Editing a nanobody against a RelE/ParE family toxin

The target is a type II toxin-antitoxin system RelE/ParE family toxin from Chloroflexota.

Target sequence: MYELRFLDAALDDLKRLDKGVARRVISRLDWLSVNFELLTPESLTGVLSDFYKFRVGDYRVIYQTLPEERIIIVHAIGHRRDIYRNG

Starting nanobody, numbered sequentially along its chain: EVQLVESGGGLVQPGGSLRLSCAASGVVYFFIYTGWFRQAPGKGREFVATHNEIDDGTRTNYADSVKGRFTISRDNAGNSVYLQMNSLRAEDTAVYYCLFALSSSSLRTEEYRYWGQGTQVTVSS

Modelled complex:
């Protein structure tokens, strides 16, 4: 399985979410980390092509991986309408 | 600066009951994994019980030595975890520690995994 890591900005994003939403996002990210090797991650396009997105209802998680270290690094978490405006 | 504070320990006679509480502060996000561990004098820290929220489900697990006697529970907000200990025995004497961890990987690493300072449970006549 992969290790989950969060940039400080992503931890701040988590703090801004409603607790129910944060619970679901973290639960789904835990699932992602455990199952990552079985999945084809969804890449972003353009200048962000080195990043992946993970969908959790109306929310999106933007992340990168370090495959040799087996680490998922979460960069941002937000509502689908807002996530690209901030970053 | 997550801080965990255990309470509810003490001295109790064999067959008695205690309820341990652990409250998390300093954090506004959700921890998937919570649990209780214990350490008797001269021994390593051992697993007692876990309460885990995975994929919108809940799983509880208990060490064989406490099954049927101990019950772990968690409040709706997920910031507090409890251990109801019934039918206490002398071998339950230990310092009890609560654990909060953000994710499955946090259980294996020190990142986003937090321990309380411990509360003493002593079972003696």
């Amino acid at each position: 399985m992969y290790e989950l890591r969060f940039l400080d900005a992503a931890l701040d994003d988590l703090k801004r979410l409603d607790k129910g939403v944060a619970r679901r996002v973290i639960s789904r990210l835990d699932w992602l980390s455990v199952n990552f090797e079985l999945l084809t991650p969804e890449s972003l396009t353009g200048v962000l092509s080195d990043f992946y997105k993970f969908r959790v209802g109306d929310y999106r998680v933007i992340y990168q991986t370090l495959p040799e270290e087996r680490i998922i690094i979460v960069h941002a978490i937000g509502h689908r309408r807002d996530i690209y405006r901030n970053g | 600066e997550v801080q965990l504070v255990e309470s509810g320990g003490g001295l109790v006679q064999p067959g008695g009951s205690l309820r341990l509480s652990c409250a998390a502060s300093g954090v506004v996000y959700f921890f998937i994994y919570t649990g209780w561990f214990r350490q008797a004098p001269g021994k390593g820290r051992e697993f007692v019980a876990t309460h885990n929220e995975i994929d919108d489900g809940t799983r509880t697990n208990y060490a064989d030595s406490v099954k049927g006697r101990f019950t772990i529970s968690r409040d709706n907000a997920g910031n507090s975890v409890y251990l109801q200990m019934n039918s206490l025995r002398a071998e339950d004497t230990a310092v009890y520690y609560c654990l909060f961890a953000l994710s499955s990987s946090s259980l294996r690493t020190e990142e986003y995994r937090y321990w309380g300072q411990g509360t003493q449970v002593t079972v003696s006549s």

All structures and outcomes below are computed predictions, and none has been tested experimentally.

1. The first variant has phenylalanine in place of the binder's Tyr112, a CDR3 residue that lies against the target's Phe6 and hydrogen-bonds to its backbone. Relative to the starting design, predicted binding is about unchanged, so that design remains the baseline. Phe112 touches the target's Leu11 instead, and the binder's Leu102 and Glu111 lose contact with the target's Phe6 and Arg5, respectively. The hydroxyl appears dispensable, perhaps because the new hydrophobic contact compensates.

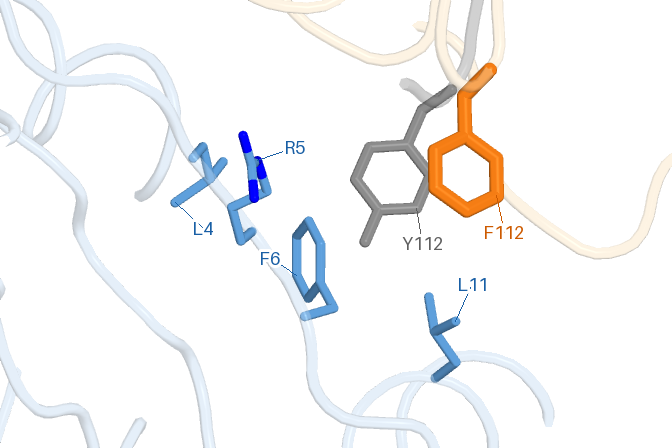
Phenylalanine in place of Tyr112 near the target's Arg5, Phe6 and Leu11, with the old side chain gray, the new one orange and target residues blue. Here and below, any dashes link polar atoms that lie close in one sampled model; only those that persist from model to model count as bonds in the text.

2. Alanine goes in place of Leu107, a CDR3 residue with no lasting target contact. The predicted result is an improvement in binding, and the edit joins the baseline. Ala107 makes no steady contact either. Elsewhere, the binder's Tyr29, Phe30 and Ile32 reach the target's Ala22, Lys15 and Arg23, respectively, while some contacts with the target's Asp30 disappear. The effect is probably indirect, through the way the loops settle.

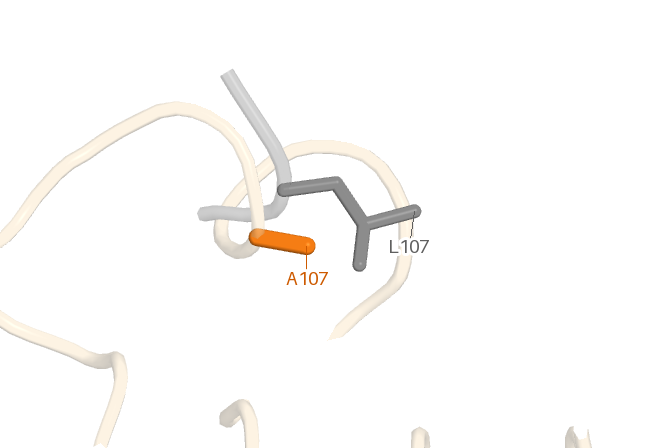
Alanine in place of Leu107, with no target residue near enough to draw.

3. Arginine goes in place of CDR3's Thr109, which only grazes the target's Glu3. This variant is predicted to be a stronger binder and becomes the baseline. Arg109 lies along the target's strand residues Glu3 and Arg5, and the binder's Ser105 gains a backbone-to-backbone hydrogen bond with the target's Leu4. The binder's Asp55 gains a salt bridge to the target's Arg28, though several other helix contacts lapse. A longer reach along the strand may outweigh the like charge of Arg5.

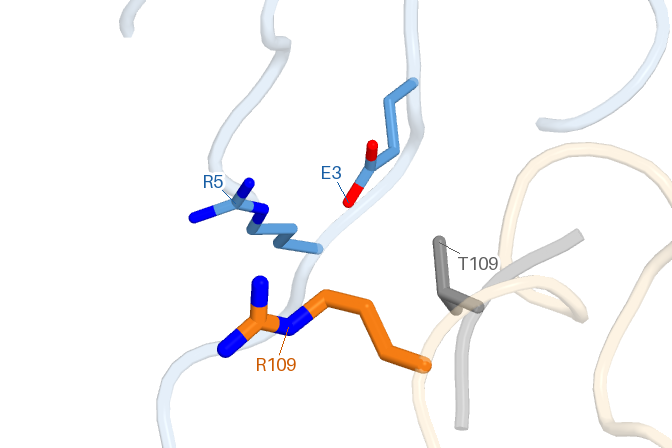
Arginine in place of Thr109, beside the target's Glu3 and Arg5.

4. Tyrosine goes in place of Ile32, which sits in CDR1 against the target's helical Ile26 and Ser27. The predicted outcome is much worse, and the baseline keeps isoleucine. Tyr32 touches the target's Arg23 and Ile26, but the binder's Tyr29 loses the target's Lys19, and the binder's Phe30 loses Lys15 and Ala22. Despite gains in other loops, the bulky ring seems to displace its CDR1 neighbours.

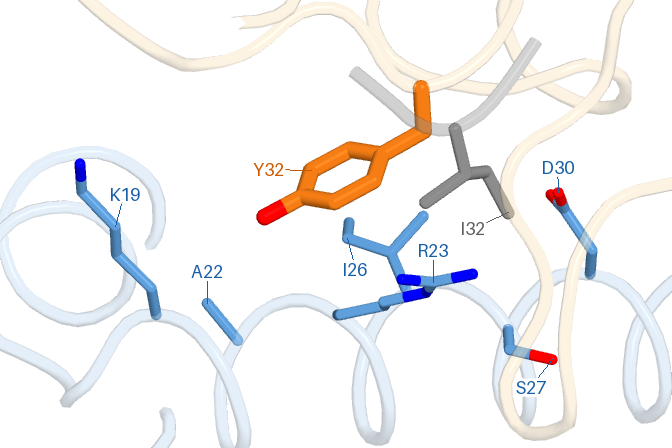
Tyrosine in place of Ile32, near the target's Arg23, Ile26 and Ser27.

5. Methionine goes in place of the binder's Tyr112, which now rests against the target's Arg5 and Phe6 and hydrogen-bonds to the Phe6 backbone. The variant is predicted to underperform the baseline by a wide margin and is dropped. No reliable pose emerges from which to read contacts. Since phenylalanine was tolerated, the likely need is a flat aromatic ring, which a flexible chain cannot supply.

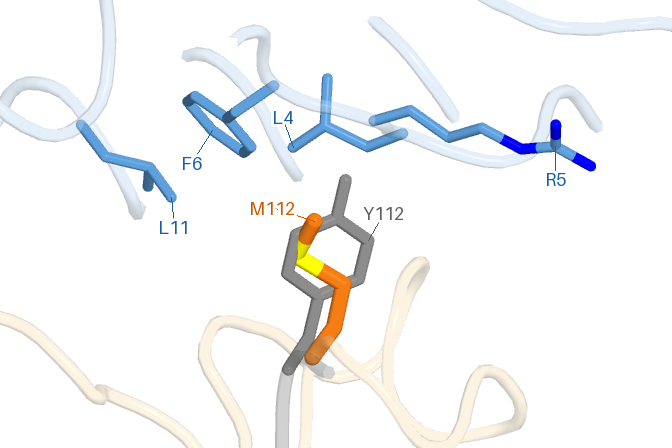
Methionine in place of Tyr112, near the target's Arg5, Phe6 and Leu11.

6. Lysine goes in place of the binder's Ile32, still in contact with the target's Ile26 and Ser27. The model suggests that this leaves affinity far lower than before, and the baseline stands. The complex cannot be placed with confidence. A positive charge plausibly suits neither the hydrophobic Ile26 nor the target's nearby Arg23; together with the tyrosine result, this points to a compact nonpolar residue.

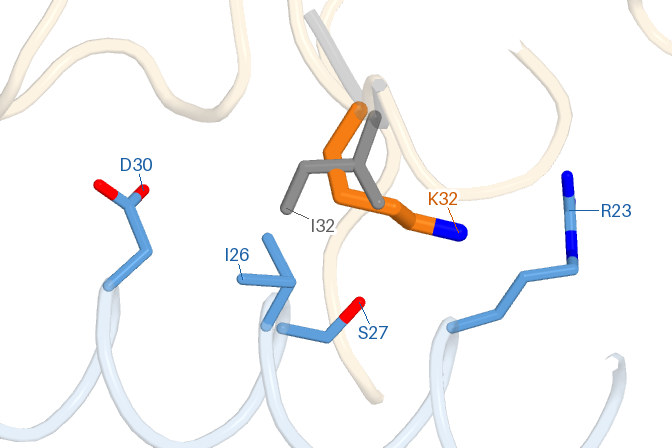
Lysine in place of Ile32, near the target's Arg23, Ile26, Ser27 and Asp30.

7. Isoleucine goes in place of CDR3's Leu102, which touches both Phe6 on the target's strand and Ile26 on its helix. Relative to the baseline, predicted binding improves, and the edit is carried forward. Ile102 keeps the same partners, while the binder's Tyr29 gains a hydrogen bond to the backbone of the target's Leu17. Branching closer to the backbone may fit this hydrophobic patch better, although the contacts alone do not show why.

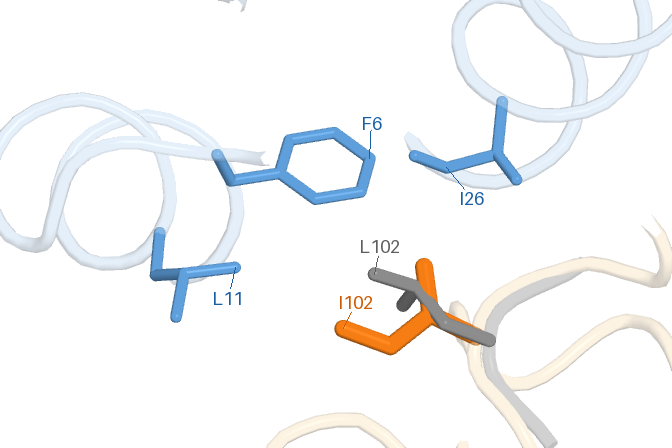
Isoleucine in place of Leu102, near the target's Phe6, Leu11 and Ile26.

8. Aspartate goes in place of CDR3's Ser105, which pairs backbone to backbone with the target's Leu4 and hydrogen-bonds to its Asp30 and Ser33. Were the binder to take on this edit, the expected result would be a large loss of binding, so serine stays. Asp105 touches the target's Met1 and bonds to the Leu4 backbone but leaves Asp30 and Ser33. The binder's Ser104 also loses Asp30, and its Ser106 loses Leu4. Repulsion between the carboxylates is the likely cause.

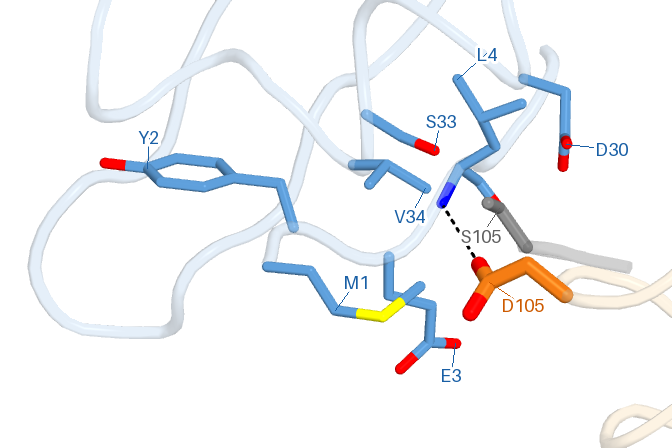
Aspartate in place of Ser105, near the target's Met1, Leu4, Asp30 and Ser33.

9. Arginine goes in place of CDR3's Ser103, which nestles against the target's Asp30. This variant is predicted to be a much weaker binder than the baseline and is set aside. It yields no dependable pose. Opposite charges might be expected to attract, but the space beside Asp30 is probably too tight for so long a side chain.

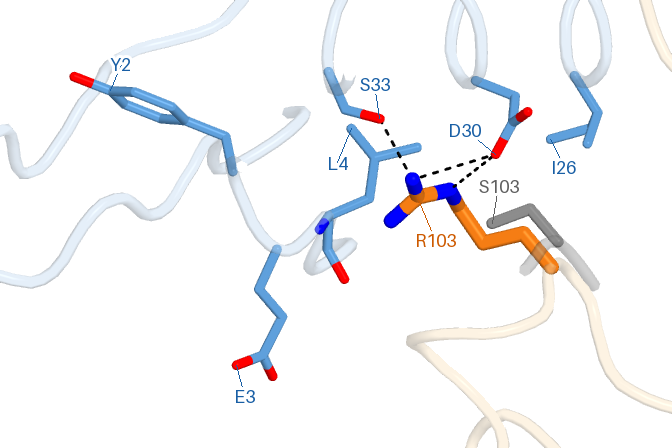
Arginine in place of Ser103, near the target's Leu4, Ile26, Asp30 and Ser33.

10. Isoleucine goes in place of CDR1's Tyr29, which lies against the target's Lys19 and Ala22 and hydrogen-bonds to the backbone of its Lys15 and Leu17. In a word, the prediction is worse, and tyrosine is retained. Ile29 still touches Lys19 and bonds through its backbone to the target's Arg23, and the binder's Phe30 reaches the target's Ile26. These gains apparently cannot make up for the ring and its hydrogen-bonding hydroxyl.

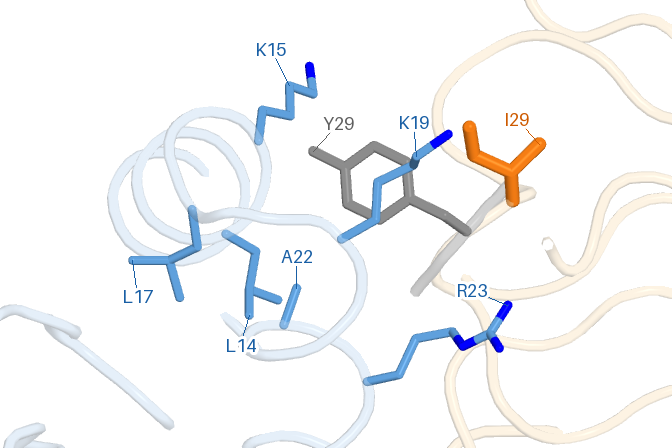
Isoleucine in place of Tyr29, near the target's Lys15, Leu17, Lys19, Ala22 and Arg23.

11. Asparagine goes in place of CDR3's Ser106, which touches the target's Leu4. The variant is predicted to underperform the baseline and is not kept. Asn106 hydrogen-bonds to the Leu4 backbone, but the binder's Ser105 loses both its own backbone pairing with Leu4 and its bond to the target's Ser33. The larger amide seems to win its bond at its neighbour's expense.

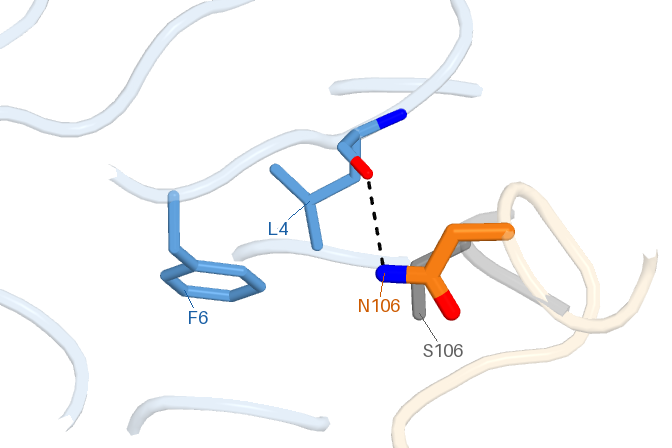
Asparagine in place of Ser106, near the target's Leu4 and Phe6.

12. This variant has leucine in place of the binder's Ile32, which now touches the target's Arg23, Ile26 and Ser27, and proline in place of CDR3's Glu111, which has no steady contact. The model suggests that the pair leaves affinity higher than before, and both enter the baseline. Leu32 keeps the same partners, Pro111 meets the target's Leu11, and the binder's Arg109 forms a salt bridge with the target's Glu3. The binder's Tyr29 loses the target's Leu17 and Ala22, and its Asp55 trades the Arg28 salt bridge for a bond to Ser27. Proline may add nonpolar contact and stiffen the loop, but neither edit can be credited alone.

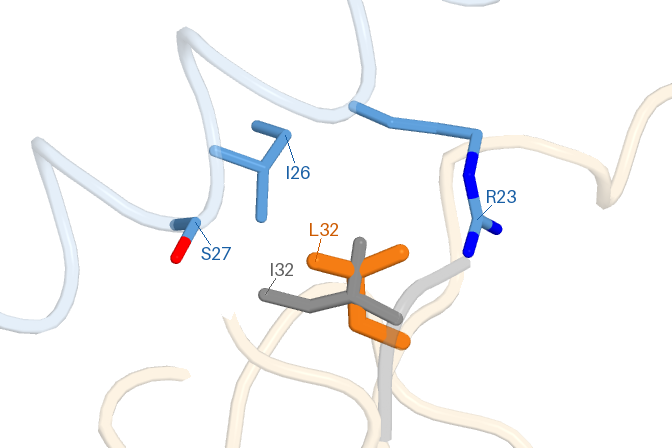
Leucine in place of Ile32, beside the target's Arg23, Ile26 and Ser27.

13. Alanine goes in place of CDR2's Asp55, which hydrogen-bonds to the target's Ser27 through both backbone and side chain. Predicted binding stays about level, and the baseline is unaltered. Ala55 preserves the backbone bond, which suggests that the carboxylate contributes little here.

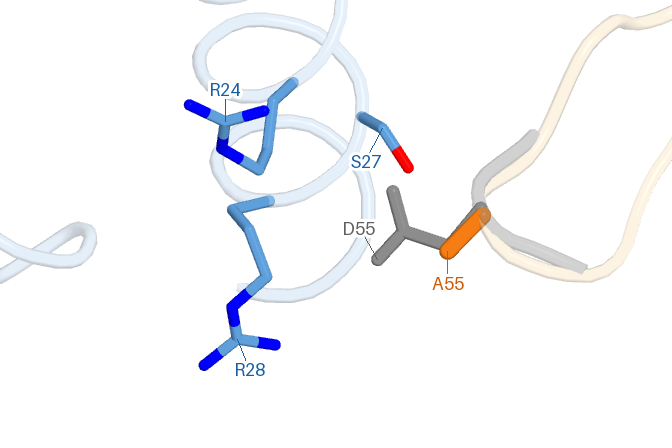
Alanine in place of Asp55, near the target's Arg24, Ser27 and Arg28.

14. Alanine goes in place of the binder's Ser105, which again pairs with the backbone of the target's Leu4 and bonds to its Asp30 and Ser33. The expected result is essentially no change in binding, so the baseline keeps serine. Ala105 gives up the side-chain bonds but holds the backbone pairing, and the binder's Ser106 now hydrogen-bonds to the Leu4 backbone. The earlier aspartate penalty therefore probably reflects charge or size more than the missing hydroxyl.

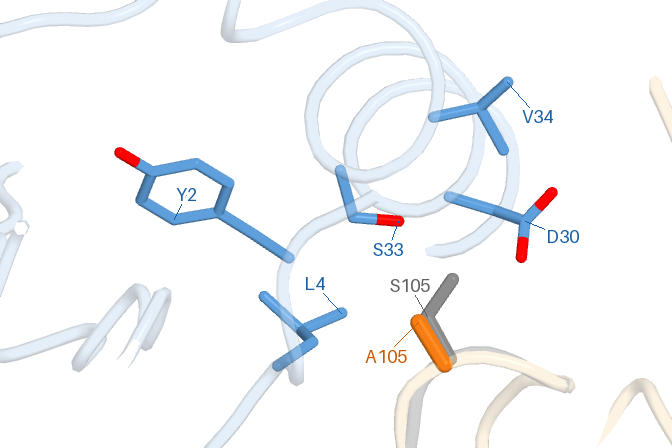
Alanine in place of Ser105, near the target's Leu4, Asp30 and Ser33.

15. Threonine goes in place of the binder's Ile102, which contacts the target's Phe6 and Ile26, and asparagine in place of CDR3's Arg108, which forms a salt bridge with the target's Glu3. This variant is predicted to be a weaker binder than the baseline, and neither edit is kept. Thr102 only brushes the hydrophobic patch, while Asn108 offers Glu3 a neutral hydrogen bond. Either change could explain the decline, which comes despite new contacts from the binder's Phe30 and Ser103.

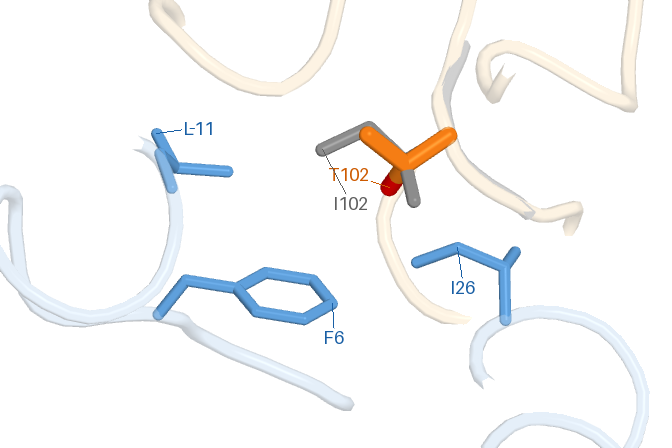
Threonine in place of Ile102, near the target's Phe6, Leu11 and Ile26.

16. Isoleucine goes in place of CDR1's Val27, which makes only glancing contact with the target's Lys15. In a word, the prediction is neutral, and valine remains. Ile27 lies more fully against Lys15, but an extra methylene at this apparently peripheral position seems to count for little.

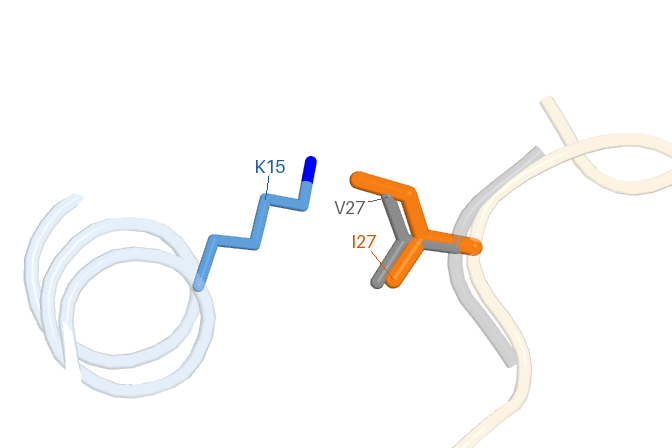
Isoleucine in place of Val27, beside the target's Lys15.

The best design is variant 12, with alanine in place of Leu107, arginine in place of Thr109, isoleucine in place of Leu102, leucine in place of Ile32 and proline in place of Glu111. It is predicted to bind far better than the starting nanobody, with a confidently modelled interface.

Final sequence: EVQLVESGGGLVQPGGSLRLSCAASGVVYFFLYTGWFRQAPGKGREFVATHNEIDDGTRTNYADSVKGRFTISRDNAGNSVYLQMNSLRAEDTAVYYCLFAISSSSARREPYRYWGQGTQVTVSS

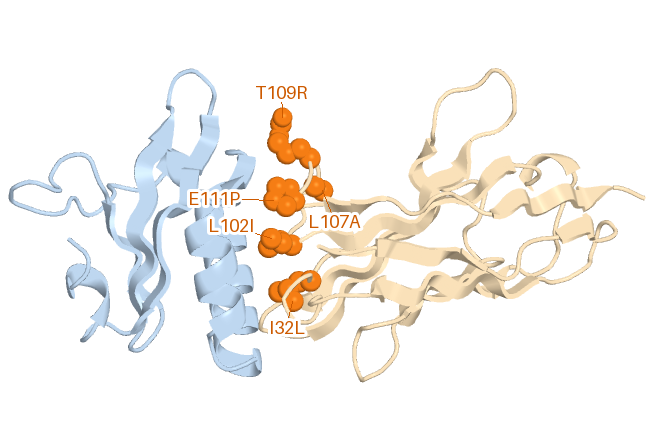
The final complex, with the target pale blue, the binder pale orange and side chains that differ from the start shown as orange spheres.

For this target, the predictions favor a binder that holds the helical surface with CDR1 and the neighbouring strand with CDR3. At the centre, they favor medium-sized aliphatic side chains: isoleucine at binder position 102 against the target's Phe6 and Ile26, and leucine or isoleucine at position 32 against its Arg23, Ile26 and Ser27. On the flanks, they favor tyrosine at binder position 29 near the target's Lys15 and Lys19, and an aromatic ring at position 112 near its Phe6 and Leu11.

Binder positions 103 to 106 appear to need small, uncharged residues that fit around the target's Asp30 and preserve backbone pairing with its Leu4. Arginine is favored at binder position 109 near the target's Glu3, as is alanine over leucine at 107. The binder's Arg108 and Pro111 belong to the best design, though neither was tested alone, and positions 27 and 55 tolerate the modest changes tried.

The predictions disfavor a bulky ring or positive charge at binder position 32, a long side chain at 103, a negative charge at 105, a larger amide at 106, and removal of the ring at 29 or 112.